Scientist: How does a nanobody grip a surface where charged side chains, which favor water, lie among aromatic and aliphatic ones? That is the problem posed by this site on the ribonuclease P protein component from Chloroflexota.

The target sequence is MRGEQYLTKNKQYEAVYHNGNYQAGKELVFRILPNGLDFSRCGIVVSRNVGKAVVRNKVKRRVREILGKITLHPGFDIVVIARASAAEAKYSEIKKTAEDILLRAGLLAGEYEGSSSKTD

The starting nanobody is EVQLQASGGGLVQPGGSLRLSCAASGITYIIHLMSWYRQAPGKQREVVATIDDNGRTDYQDSVEGRFTISRDMAKNTVYLQMNSLKPEDTAVYFCNALFIDRRFSEYWGQGTQVTVSS

Structure prediction before any mutation:
Amino acid sequence: MRGEQYLTKNKQYEAVYHNGNYQAGKELVFRILPNGLDFSRCGIVVSRNVGKAVVRNKVKRRVREILGKITLHPGFDIVVIARASAAEAKYSEIKKTAEDILLRAGLLAGEYEGSSSKTD
Amino acid sequence: EVQLQASGGGLVQPGGSLRLSCAASGITYIIHLMSWYRQAPGKQREVVATIDDNGRTDYQDSVEGRFTISRDMAKNTVYLQMNSLKPEDTAVYFCNALFIDRRFSEYWGQGTQVTVSS
């Protein structure tokens, strides 16, 4: 199993913002860009419309938690934008939206098969 | 100030067509993503179709092949052509614009009612 990595540099985010493909859901919008690497990286951005910093930080933490439990196919830089509705949504609703988007985009690796065993 | 005005809804029989329009005013930035959403009574608002700044489109499975999103860059307007309408398409339809100006900003238009009934 491959753990996700994070976008950490402004240039990485800007490349995704300018060239990535959008996939939109109720609570989240993803922008996805092939990166040519053997791993994927995620960045989480919370829309201004979500609220003040305390609310935005809580939403960001929740989204990070959800994404940390999802196994992604390698080779993509991904920016996940949390929308205002994410502040009101249940954890399970945000998780389903993320999974649906990733499945539709072809990024959702199953609990991989061919894995030798895998533990958390 | 960005404002989005949606129009074009109405009452139509099953199998009919409608064309929704969403005109944006107050635009000082490139609109990166424009979308149509809908909300049926008692249900949550859901994305129907999106079009990005490169012209790439995406559709909810239930409308693909029946609905077409397009935009007129000169008029700052996005359209949703809805064909082969079904009673399940009955909802208030909302347009949405997403900008990147250093941060993400999001704007919603007023809804326009679409009712599909025999």
């Amino acid at each position: 199993m491959r753990g996700e990595q994070y976008l950490t540099k402004n240039k990485q985010y800007e490349a995704v913002y300018h060239n990535g493909n959008y996939q939109a859901g109720k609570e989240l919008v993803f922008r996805i860009l092939p990166n040519g690497l053997d791993f994927s990286r995620c960045g989480i951005v919370v829309s201004r419309n979500v609220g003040k910093a305390v609310v935005r930080n809580k939403v960001k933490r929740r989204v990070r938690e959800i994404l940390g439990k999802i196994t992604l196919h390698p080779g993509f830089d991904i920016v996940v934008i949390a929308r205002a509705s994410a502040a009101e949504a249940k954890y399970s609703e945000i998780k389903k939206t993320a999974e649906d988007i990733l499945l539709r985009a072809g990024l959702l690796a199953g609990e991989y098969e061919g894995s030798s065993s895998k533990t958390d | 100030e960005v404002q989005l005005q949606a129009s074009g809804g109405g009452l139509v029989q099953p199998g009919g067509s409608l064309r929704l329009s969403c005109a944006a005013s107050g635009i000082t930035y490139i609109i990166h993503l424009m979308s149509w959403y809908r909300q049926a009574p008692g249900k949550q608002r859901e994305v129907v179709a999106t079009i990005d700044d490169n012209g790439r489109t995406d559709y909810q499975d239930s409308v693909e092949g029946r609905f077409t999103i397009s935009r007129d860059m000169a008029k700052n307007t996005v359209y949703l052509q809805m064909n082969s309408l079904k009673p399940e398409d009955t909802a208030v339809y909302f347009c949405n614009a997403l900008f990147i100006d250093r941060r993400f900003s999001e704007y919603w238009g007023q809804g326009t009612q679409v009712t599909v009934s025999s």

Colleague: Any polar group it buries needs a partner to replace the lost water. All structures and outcomes here are computed, not measured. Numbering runs sequentially along each chain, with no antibody scheme, and each round mutates the working design, the best nanobody so far.

Scientist: Is the starting nanobody a worse binder after D58->E + R103->E + F104->L?

Colleague: Yes, it is predicted to bind worse, with no reliable placement. Originally, CDR2's D58 pairs with target R104, while in CDR3, R103 grazes target R48 and F104 rests against target Y17, V45 and I81. Leucine may fill that patch poorly, but the three effects can't be separated.

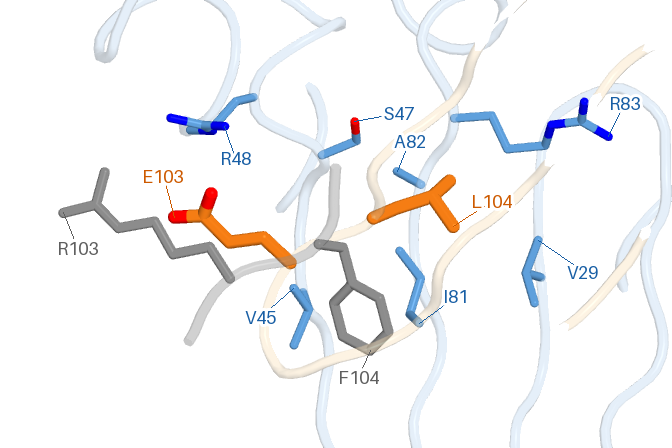
F104->L and R103->E near target V45, R48 and I81, with old side chains gray, new ones orange and target residues blue. These views use one predicted model apiece and draw its polar contacts as dashes; the text follows the consensus of the predictions, so the two can differ.

Scientist: Does R56->N in CDR2 leave the target bound more firmly?

Colleague: No, less firmly in the prediction, and the pose is uncertain. The binder's arginine lies against target N21 and hydrogen-bonds to it. Asparagine may be too short to do that, so the starting design stays.

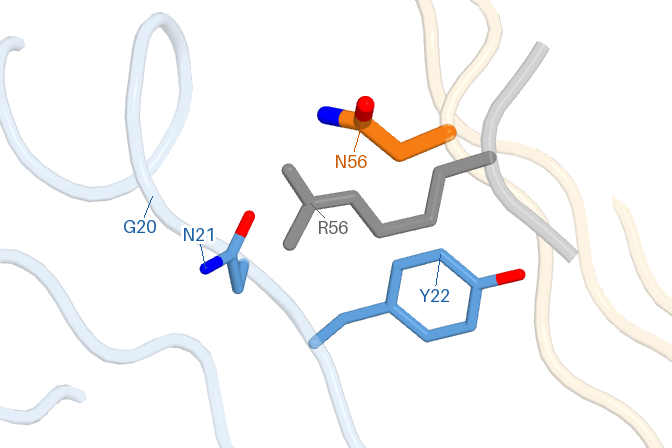
R56->N beside target G20, N21 and Y22.

Scientist: Is the I100->Y version a better binder?

Colleague: Yes, it is the better predicted binder and becomes the working design. Both side chains at this CDR3 position touch target Y17. A tyrosine ring plausibly offers that aromatic neighbor a broader face.

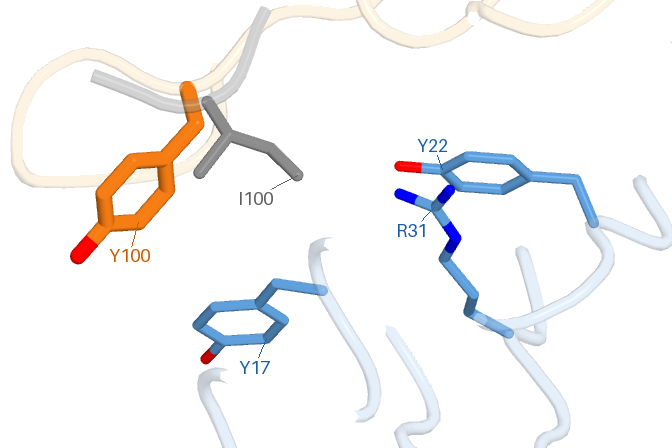
I100->Y with target Y17, Y22 and R31.

Scientist: Would R103->I + S105->E leave binding unaffected?

Colleague: No, predicted binding rises, and both carry forward. Binder R103 sits near the like-charged target R56, whereas isoleucine nestles against target S47, R48 and R56. Binder S105 only brushes target R48 and N49, whereas glutamate forms a salt bridge with R48. Relieved repulsion and the new charge pair could both contribute.

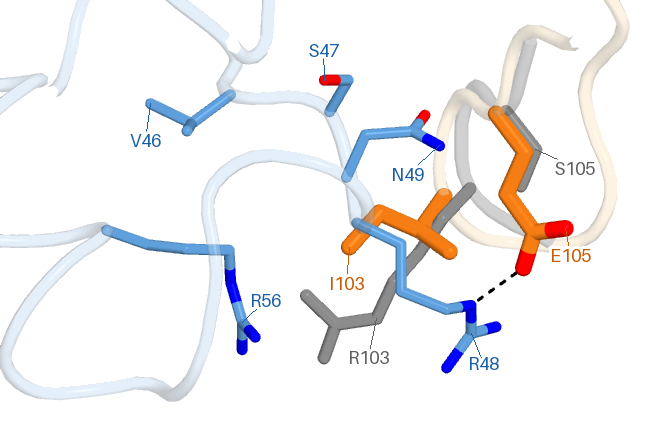
R103->I and S105->E among target S47, R48, N49 and R56.

Scientist: Does R102->G + F104->W + E106->D make it a worse binder?

Colleague: No, it is predicted to bind better, so all three stay. CDR3 position 102 has no lasting contact either way. Tryptophan keeps phenylalanine's packing and its backbone hydrogen bond to target R48, adding a hydrogen bond to target Y17. Aspartate preserves glutamate's links to target N49 and R83.

Elsewhere, binder Y37 and N96 gain hydrogen bonds to target G25 and R83, and binder L98 moves from target Y22 to V29. Binder D53 and N54 lose their links to target R31 and H18. No single mutation can take the credit.

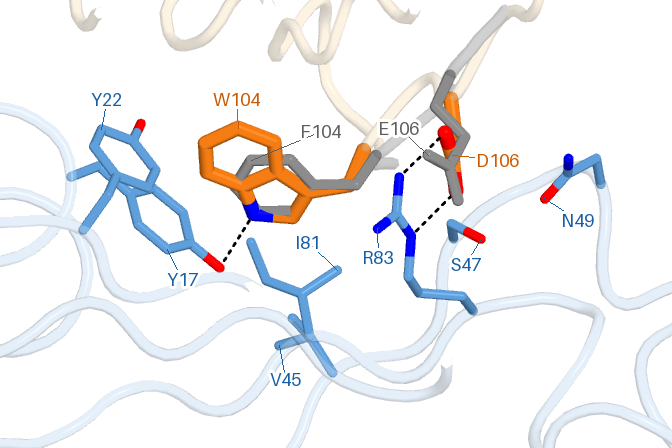
F104->W and E106->D with target Y17, V45, N49, I81 and R83.

Scientist: Is the target held more firmly with H32->D in CDR1?

Colleague: Yes, more firmly in the model, and it is kept. Histidine skims target Y17, Y22 and R31, and aspartate only the latter two. A negative charge may suit the nearby R31, although no salt bridge forms there. One does appear between framework D61 and target R104.

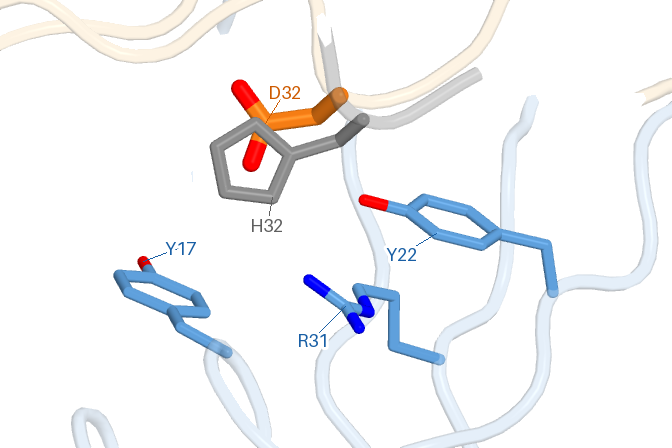
H32->D near target Y17, Y22 and R31.

Scientist: Is the M34->R version better than the working design?

Colleague: No, it is a far poorer predicted binder. Neither residue at this CDR1 position holds a target contact. Binder I31 gains contact with target Y17 and H18, while binder D101 loses its salt bridge to target R48. Position 34 usually points into a nanobody's core, so a charge there may disturb the loops.

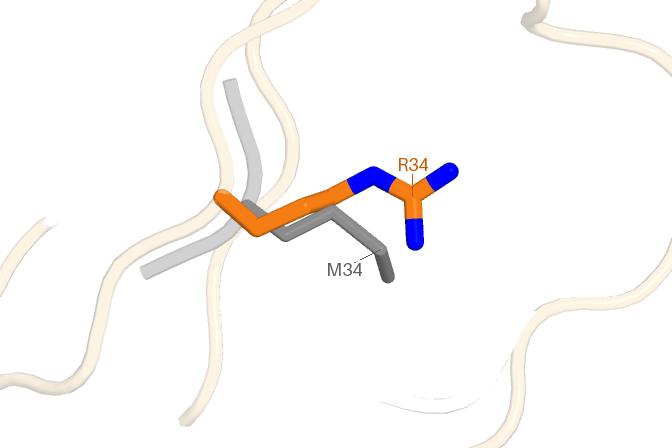
M34->R, with no target residue close enough to draw.

Scientist: Would D32->F leave binding as it is?

Colleague: No, predicted binding drops sharply. Where aspartate skims target Y22 and R31, phenylalanine leans on target H18, and the pose shifts. Binder Y37, D58 and Y100 lose their contacts with target G25, R104 and Y17, respectively. The ring seems to gain one contact at the expense of the wider fit.

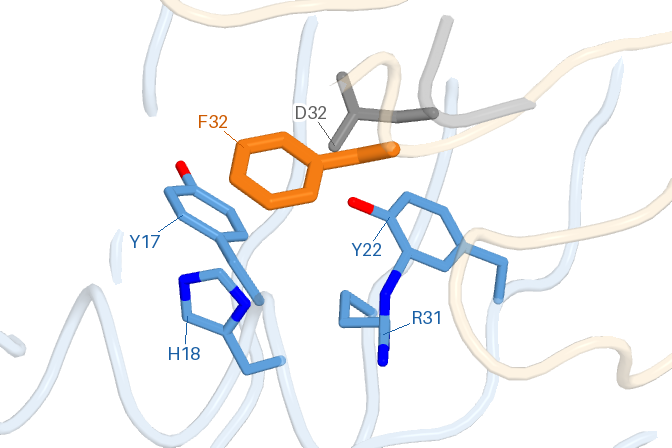
D32->F with target Y17, H18, Y22 and R31.

Scientist: Is it a worse binder after I30->P?

Colleague: No, predicted binding is about the same, and isoleucine stays. Neither residue at this CDR1 position engages the target. Binder R56 loses a hydrogen bond to the backbone of target G20 but also leaves the like-charged target R31, changes that may offset each other.

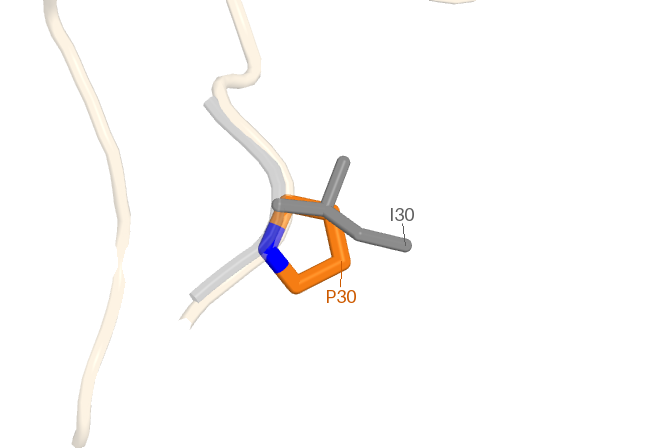
I30->P, with no target residue within drawing range.

Scientist: Does F99->V in CDR3 hold the target more firmly?

Colleague: No, less firmly as modelled, so it is set aside. Neither side chain makes a persistent target contact, yet the salt bridge from binder D101 to target R48 disappears. The phenylalanine may brace the loop.

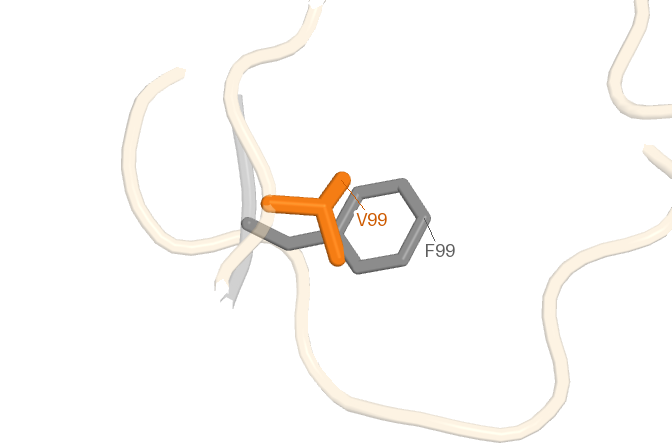
F99->V, with no target residue near enough to show.

Scientist: Does D52->S + E105->K + D106->E give a better binder?

Colleague: No, a much poorer one is predicted, with no dependable pose. In the working design, CDR2's D52 touches target Y22, and CDR3's E105 and D106 pair with target R48 and R83. Lysine facing R48 is a likely culprit, but it isn't tested alone.

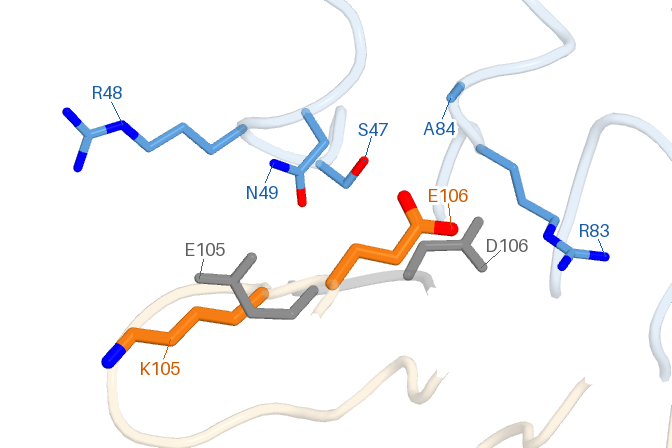
D106->E and E105->K near target R48, N49 and R83.

Scientist: Would D101->R make no difference to binding?

Colleague: It would: predicted binding drops. The CDR3 aspartate forms a salt bridge with target R48, while arginine finds no stable partner. Losing that attraction probably explains the result, and the aspartate stays.

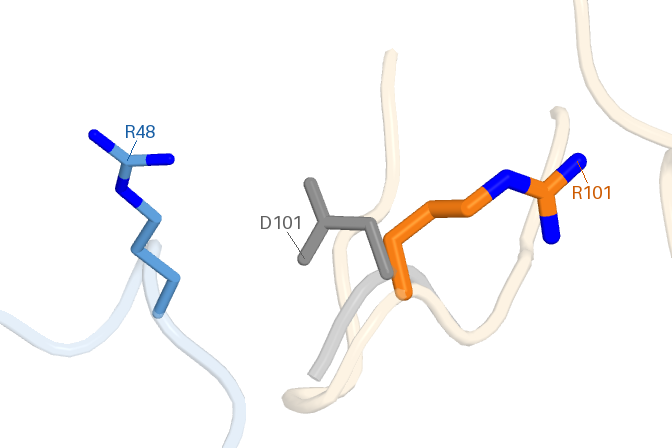
D101->R beside target R48.

Scientist: Does it bind worse after D32->S + L33->A?

Colleague: Yes, far worse in the prediction. Serine settles against target Y22, which aspartate only grazes, and alanine still touches Y22 as leucine does. The contacts alone don't explain this, though CDR1 gives up both a negative charge and some nonpolar surface.

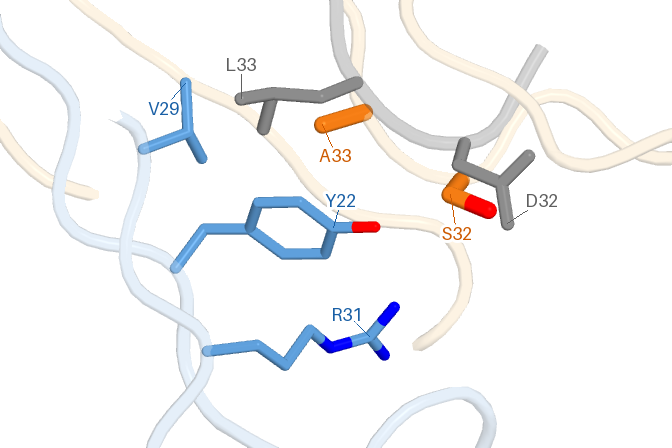
D32->S and L33->A with target Y22, V29 and R31.

Scientist: Is the target bound more firmly with L98->W in CDR3?

Colleague: No, much less firmly according to the model. Leucine touches target V29, and tryptophan reaches Y22 and I81 as well. However, binder D61, Y100 and D101 lose their contacts with target R104, Y17 and R48, respectively. The larger ring probably crowds the interface.

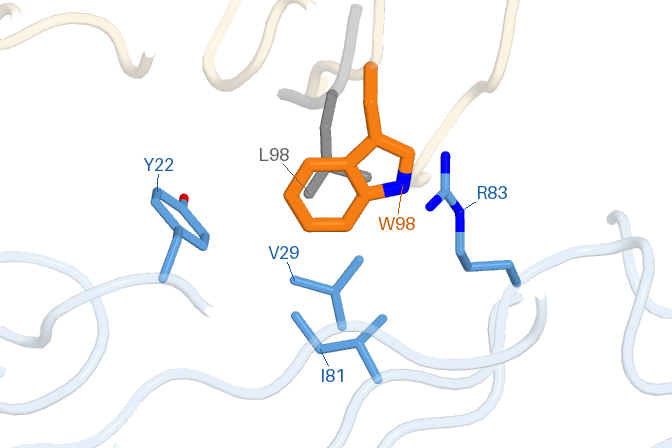
L98->W among target Y22, V29, I81 and R83.

Scientist: Is the L33->D + D52->H + R56->K version a better binder?

Colleague: No, it is predicted to be far poorer and has no trustworthy placement. Binder L33 and D52 both lie against target Y22, and binder R56 hydrogen-bonds to target G20 and N21. Burying a charge against the tyrosine could be costly, but any of the three may be responsible.

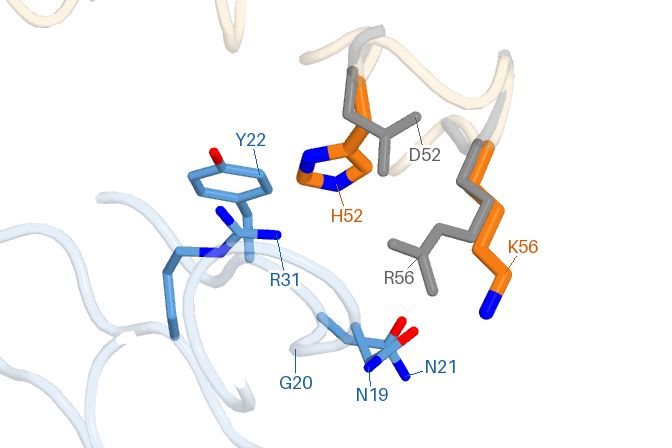
R56->K and D52->H near target G20, N21 and Y22, with the variant laid onto the earlier design's pose.

Scientist: Would W104->L leave binding unchanged?

Colleague: No, predicted binding falls steeply. Leucine keeps contact with target V45 and I81 but loses tryptophan's packing with Y17 and S47 and its hydrogen bonds to Y17 and the R48 backbone. Binder L98 also leaves target V29, and a new hydrogen bond from binder D32 to target Y17 doesn't compensate. This patch appears to need a large ring.

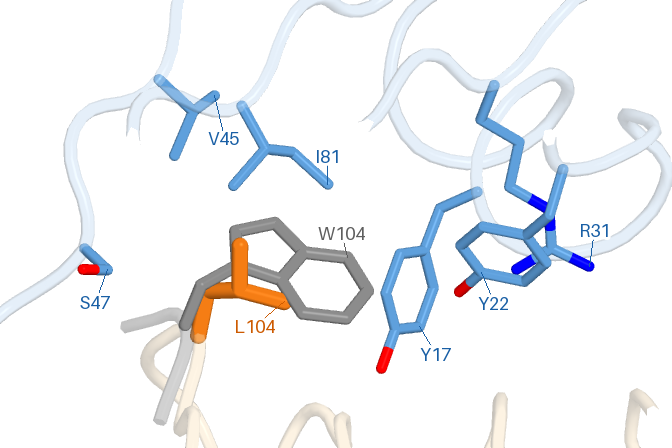
W104->L with target Y17, V45, S47 and I81.

Scientist: Is it a worse binder after Y59->H in CDR2?

Colleague: No, it is predicted to bind about the same, and tyrosine stays. Both residues hydrogen-bond to target R104 through their own backbone, which probably explains why the swap matters little.

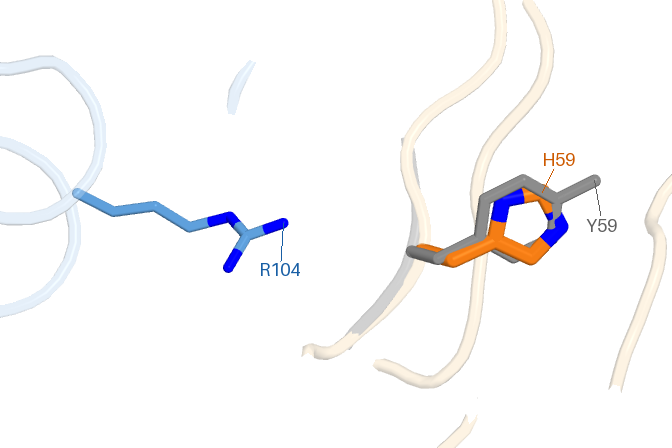
Y59->H beside target R104.

Scientist: Which design comes out best overall?

Colleague: The one carrying H32->D + I100->Y + R102->G + R103->I + F104->W + S105->E + E106->D. It is predicted to bind far better than the start, with a confidently modelled interface.

Its sequence is EVQLQASGGGLVQPGGSLRLSCAASGITYIIDLMSWYRQAPGKQREVVATIDDNGRTDYQDSVEGRFTISRDMAKNTVYLQMNSLKPEDTAVYFCNALFYDGIWEDYWGQGTQVTVSS

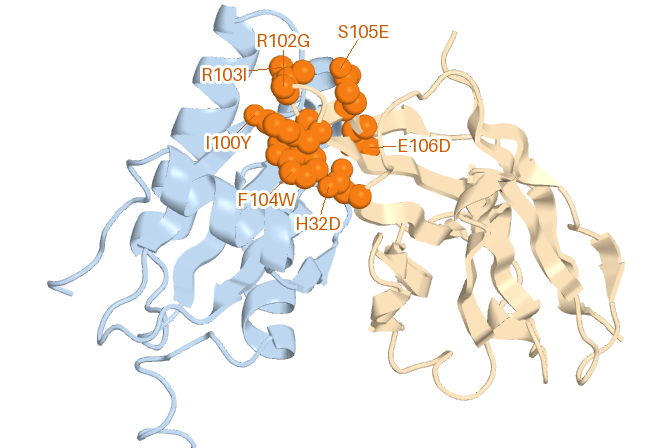
The whole final complex, with the target pale blue, the binder pale orange and side chains that differ from the start as orange spheres.

Scientist: So what does this target want from a binder?

Colleague: The predictions favor an aromatic CDR3 anchor with acidic residues around it. Binder W104 covers target Y17, V45 and I81, and binder Y100 adds another ring against Y17. The target's arginines take acidic partners: D101 and E105 for R48, D106 for R83, and D58 and D61 for R104. Binder position 103 appears to suit a nonpolar side chain.

Along the target's strands, the models favor binder L33 against Y22, a modestly sized L98 against V29, the long R56 reaching N21, and a small acidic D32 near R31. They disfavor positive charges facing target R48, bulky rings at binder positions 32 and 98, and leucine at 104. They also favor keeping binder M34 and F99, which seem to support the loops without gripping the target themselves.